# An antibody Fv against a Bacillales heme oxygenase

This site on a Bacillales heme oxygenase poses a problem of mixed chemistry: hydrophobic side chains lie among arginines, lysines and hydrogen-bonding backbone, and a binder must accommodate them all. The structures and binding effects described here are predicted by computation, not measured in a laboratory.

Target sequence: MIVITNTIRVKKGAGESLAERFNRPGEVEKSQGFLALNLLQTRDTEEYDEFVVWTMWTSKEAHDEWTRGETFRKSHSGPRPDFILSSKITYYDVVGQRNPVSSPLEVN

Starting Fv: VH: EVQLVESGGGLVQPGGSLRLSCAASGFISDAHEDHWVRQAPGKGLEWVAYIFSLNGDTSYADSVKGRFTISADTSKNTAYLQMNSLRAEDTAVYYCARIEIDYGIPSPDPQGLAFQYWGQGTLVTVSS VL: DIQMTQSPSSLSASVGDRVTITCRASQSIGNYLAWYQQKPGKAPKLLIYSASSLQSGVPSRFSGSRSGTDFTLTISSLQPEDFATYYCQQYDDFPWTFGQGTKVEIK

Antibody residues carry H: (heavy) or L: (light), and target residues have no prefix. Numbering is sequential along each chain. Each design is built on, and compared with, the best design so far.

## Strand contacts and the CDR-H3 pocket

The H:Ile28→Tyr, H:Ser29→Pro variant shows poorer predicted binding. In CDR-H1, tyrosine trades isoleucine's Ile84 contact and backbone pairing with Ser87 for a hydrogen bond to the Leu85 backbone. Proline takes over the Lys88 and Ile89 contacts from H:Asp30, suggesting a less favorable register along the target strand. The starting design stays.

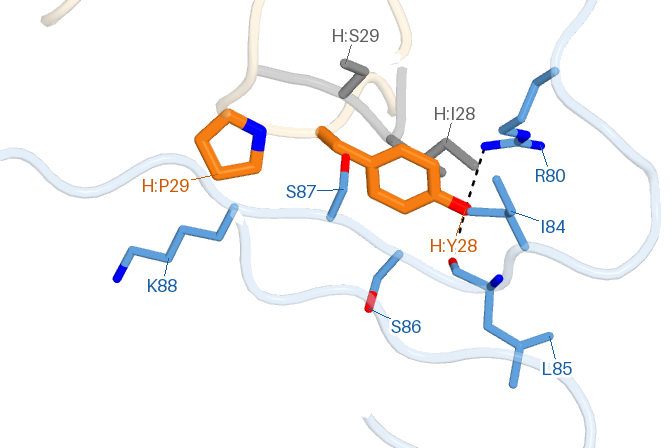
H:Ile28→Tyr and H:Ser29→Pro near Arg80, Leu85, Ser87 and Lys88, with old side chains gray, new ones orange and target residues blue. The close-ups each come from a single predicted structure, whose polar contacts are dashed; only those that persist from model to model count as bonds in the text.

H:Tyr103→Arg with H:Ser107→Gly is likely to be strongly detrimental to binding. The CDR-H3 tyrosine fills a pocket lined by Ile4, Asn6, His63, Trp66, Phe72 and Ile89, and hydrogen-bonds to His63. Arginine retains only the backbone bond to Asn6 and brings positive charge near Arg21. These losses probably outweigh glycine's new backbone bond to Ser75.

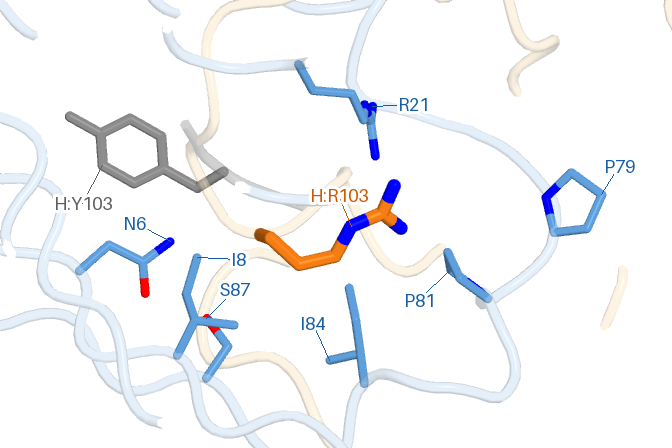
H:Tyr103→Arg with Asn6, Ile8, Arg21 and Ile84.

Following H:Asp102→Phe and H:Ile105→Leu, the modelled complex shows improved binding. Phenylalanine gives up a salt bridge to Arg80 but packs against Arg80, Pro81 and Ile84, and pairs its backbone with His76. Leucine keeps the Ile8 and Leu18 contacts and also reaches Arg21. Broader nonpolar coverage may explain the gain, and both changes are carried forward.

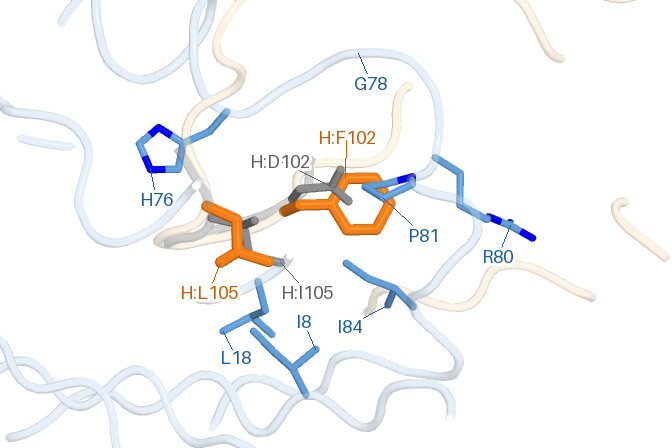
H:Asp102→Phe and H:Ile105→Leu among Ile8, Leu18, Arg80, Pro81 and Ile84.

## CDR-H2 and the middle of CDR-H3

The H:Leu54→Phe, H:Phe102→His variant shows weaker predicted binding. The larger CDR-H2 residue adds contacts with His63 and Thr67 but loses its backbone bond to Tyr91. Histidine hydrogen-bonds to the Gly78 backbone yet leaves Ile84, perhaps because a polar ring suits this patch less well. Neither change is kept.

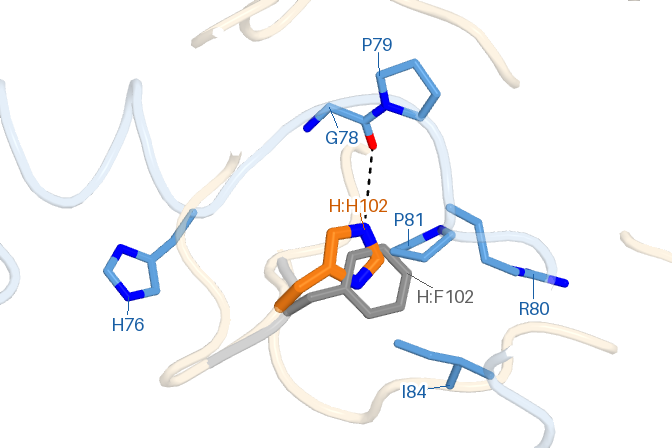
H:Phe102→His beside His76, Gly78, Arg80, Pro81 and Ile84.

H:Tyr50→Thr with H:Gly104→Ser is likely neutral for binding. The CDR-H2 tyrosine only grazes Arg73, so threonine has little to lose. Serine replaces glycine's backbone bond to His76 with an Asn6 hydrogen bond and Val53 packing, while H:Leu54 loses Ile89 and Tyr91. The exchanges appear to balance, and the best design so far stands.

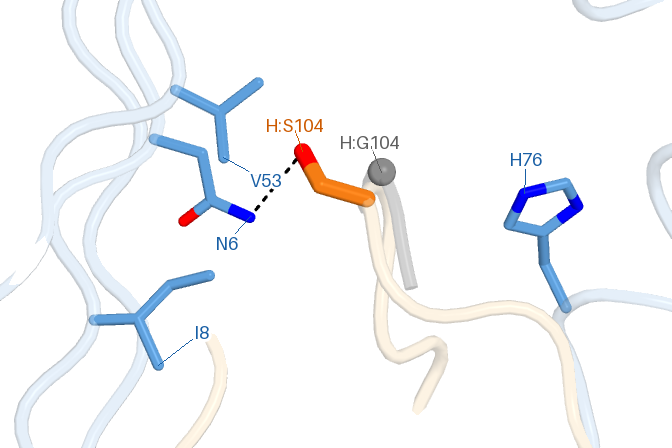
H:Gly104→Ser near Asn6, Ile8, Val53 and His76.

Following H:Phe102→Ser and H:Tyr103→Ser, the modelled complex shows severely impaired binding. H:Ser102 preserves backbone pairing with His76 but none of the ring's packing, and H:Ser103 makes only glancing contacts. Small polar side chains presumably leave both hydrophobic surfaces uncovered.

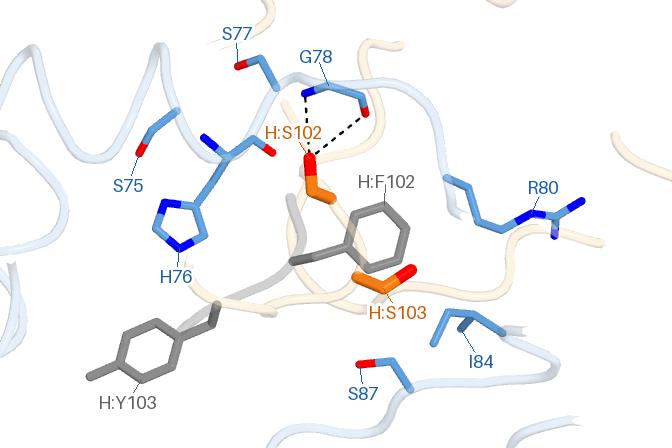
H:Phe102→Ser and H:Tyr103→Ser near His76, Arg80, Ile84 and Ser87, with the old binder laid onto the new pose.

## CDR-H1 and the helical flank

The H:Ile28→Val, H:Glu33→Trp variant shows better predicted binding. Valine loses Ile84 but, unlike the earlier tyrosine, preserves pairing with Ser87. Tryptophan replaces a salt bridge to Arg73 with packing against it, and the backbones of L:Tyr91 and L:Asp92 gain hydrogen bonds to that arginine. Arg73 may be better accommodated this way, though neither change is tested alone. Both are carried forward.

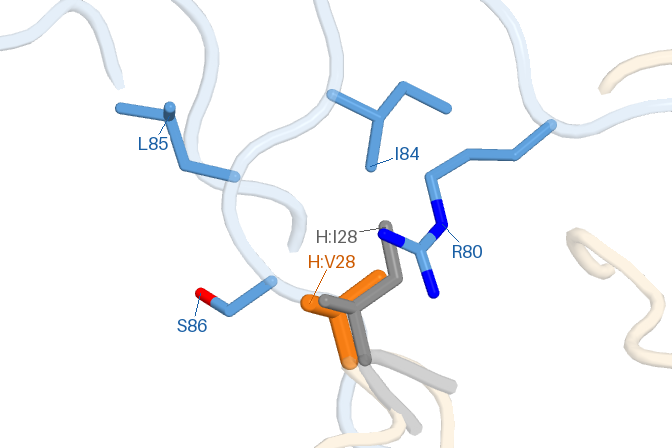
H:Ile28→Val beside Arg80, Ile84, Leu85 and Ser86.

H:Ala31→Phe with H:Leu54→Ile is expected to harm binding. Where alanine merely brushes Ile89, phenylalanine packs against Ile89 and Tyr91. Isoleucine gains Thr67 but loses leucine's contacts with those same residues, and H:Asp30 stops pairing with Ser87. The added ring may crowd its neighbors, or β-branching may fit poorly at H:54.

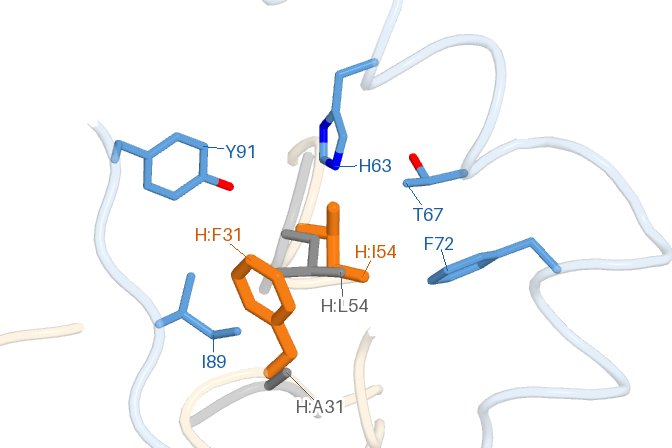
H:Ala31→Phe and H:Leu54→Ile among Thr67, Phe72, Ile89 and Tyr91.

Following H:Ile101→Leu and L:Tyr91→Asn, the modelled complex shows essentially unchanged binding. Leucine covers Phe72 and His76 just as isoleucine does, consistent with their similar size and chemistry. In CDR-L3, asparagine loses the backbone bond to Arg73 at no evident net cost. The pair is not adopted.

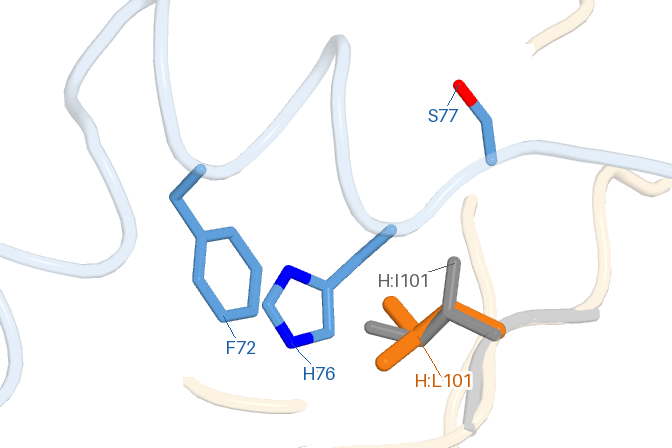
H:Ile101→Leu against Phe72, His76 and Ser77.

The H:Phe52→Gln, H:Asp57→Gly variant shows stronger predicted binding. Glutamine exchanges packing on Thr67 and Phe72 for a hydrogen bond to the Thr67 backbone, while glycine abandons the packing and salt bridge with Arg68. H:Leu54 gains Thr67 and H:Trp33 gains Ser77. The loops may settle more comfortably, but the contacts alone do not explain the gain. Both changes are carried forward.

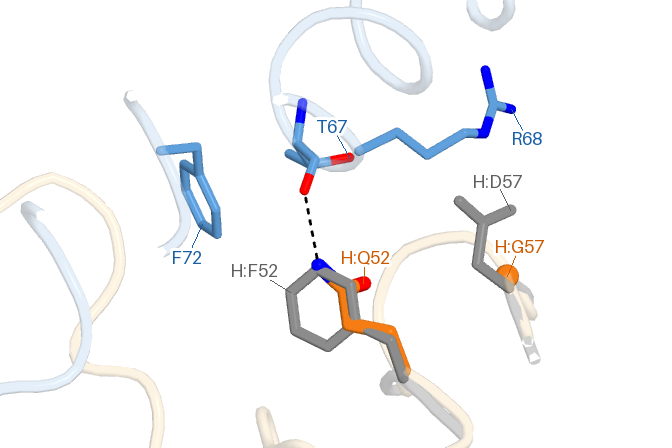
H:Phe52→Gln and H:Asp57→Gly near Thr67, Arg68 and Phe72.

## The CDR-H3 tip and its surroundings

H:Leu105→Lys with L:Asp92→Asn is predicted to be detrimental to binding. Of leucine's packing on Ile8, Leu18, Arg21 and Phe22, lysine retains only Phe22, and its charge approaches Arg21. Asparagine removes a like-charge encounter with Glu70, but loses the Arg73 bond and reduces the Lys74 salt bridge to hydrogen bonding. Either change could be responsible.

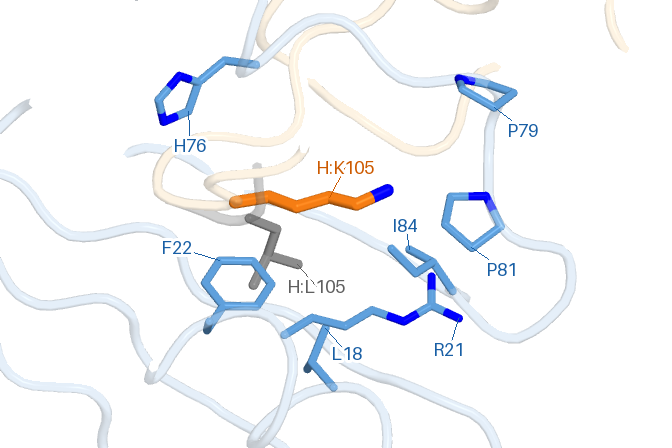
H:Leu105→Lys among Leu18, Arg21, Phe22 and His76.

Following H:Trp33→Thr and H:Pro110→Tyr, the modelled complex binds about as well as before. Threonine forfeits tryptophan's packing on Phe72, Arg73 and Ser77, while tyrosine turns a marginal Ser75 contact into steady packing. Either the effects offset each other or tryptophan matters less than its contacts suggest. The best design so far stands.

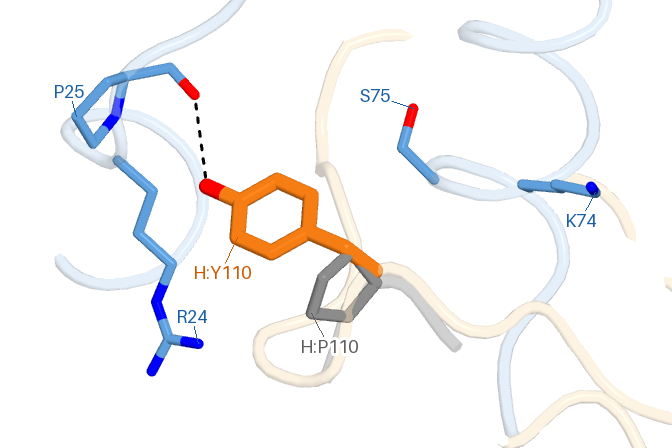
H:Pro110→Tyr near Arg24, Pro25, Lys74 and Ser75.

The H:Tyr103→Ala, H:Pro106→His variant shows poorer predicted binding. Alanine keeps the backbone bond to Asn6 but vacates the pocket, which probably accounts for the decline. Histidine, replacing a loosely engaged proline, packs against Gly26, apparently without making up the loss.

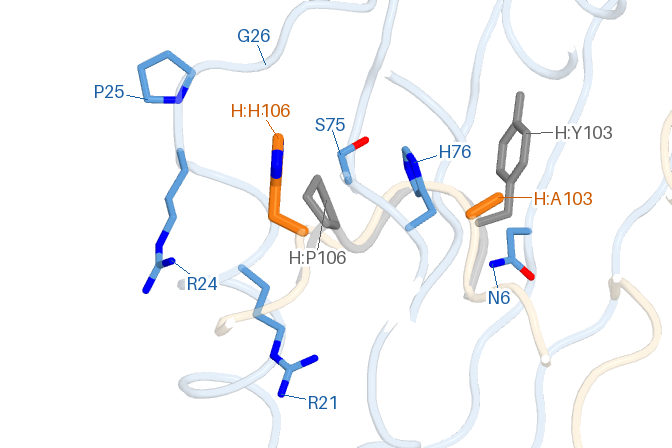
H:Tyr103→Ala and H:Pro106→His with Asn6, Arg21, Arg24 and Gly26.

H:Phe27→Gln with H:Leu105→Thr is likely to weaken binding greatly. Both residues at H:27 only skim Arg80, yet neighboring H:Val28 loses its packing and its pairing with Ser87. The shorter, polar threonine still meets Arg21 and Phe22 but no longer reaches Ile8 or Leu18. A loosened CDR-H1 and an underfilled hydrophobic patch may both contribute.

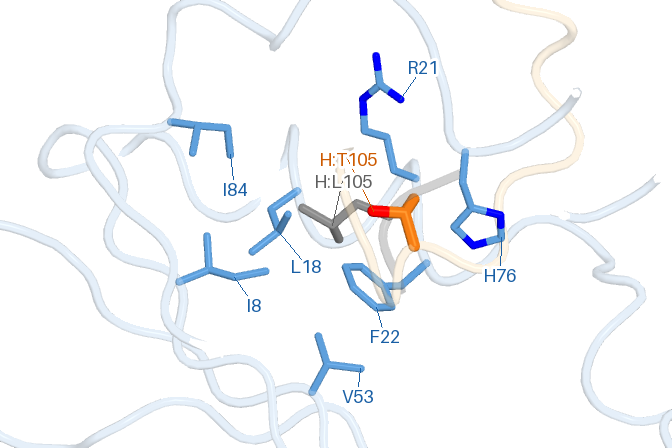
H:Leu105→Thr among Ile8, Leu18, Arg21 and Phe22.

## The whole interface

The best design overall combines H:Ile28→Val, H:Glu33→Trp, H:Phe52→Gln, H:Asp57→Gly, H:Asp102→Phe and H:Ile105→Leu. It is predicted to bind far better than the starting Fv, and its interface is modelled with confidence.

Final Fv: VH: EVQLVESGGGLVQPGGSLRLSCAASGFVSDAHWDHWVRQAPGKGLEWVAYIQSLNGGTSYADSVKGRFTISADTSKNTAYLQMNSLRAEDTAVYYCARIEIFYGLPSPDPQGLAFQYWGQGTLVTVSS VL: DIQMTQSPSSLSASVGDRVTITCRASQSIGNYLAWYQQKPGKAPKLLIYSASSLQSGVPSRFSGSRSGTDFTLTISSLQPEDFATYYCQQYDDFPWTFGQGTKVEIK

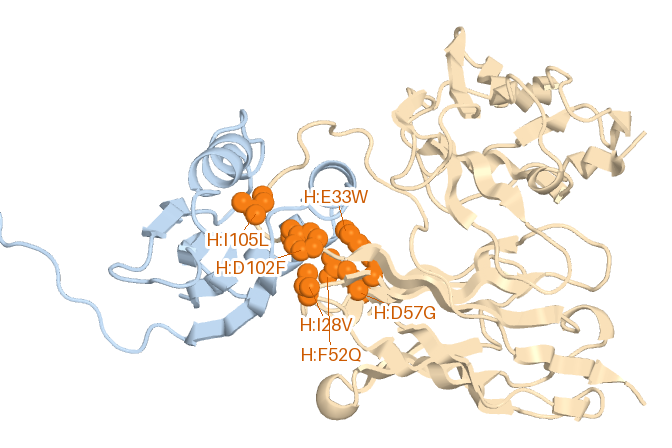
The final complex, with the target pale blue, the binder pale orange and side chains that differ from the start as orange spheres.

Because every design pairs two changes, preferences at single positions remain inferences. The predictions chiefly favor a hydrophobic CDR-H3: tyrosine at H:103 to fill the pocket and hydrogen-bond to His63, phenylalanine at H:102 against Arg80, Pro81 and Ile84, and leucine at H:105 against Ile8 and Leu18.

Around this core, they favor a compact aliphatic residue at H:28 that preserves pairing with Ser87, leucine at H:54, and glutamine at H:52 together with glycine at H:57. H:Glu100 and L:Asp92 retain salt bridges to Arg80 and Lys74, but not every basic residue appears to need an acidic partner. Positions H:33, H:50, H:101, H:104, H:110 and L:91 tolerate the alternatives in the pairs tested. The predictions disfavor small or polar replacements for the core hydrophobic residues, positive charge near Arg21, and changes that disturb CDR-H1's pairing with the target strand.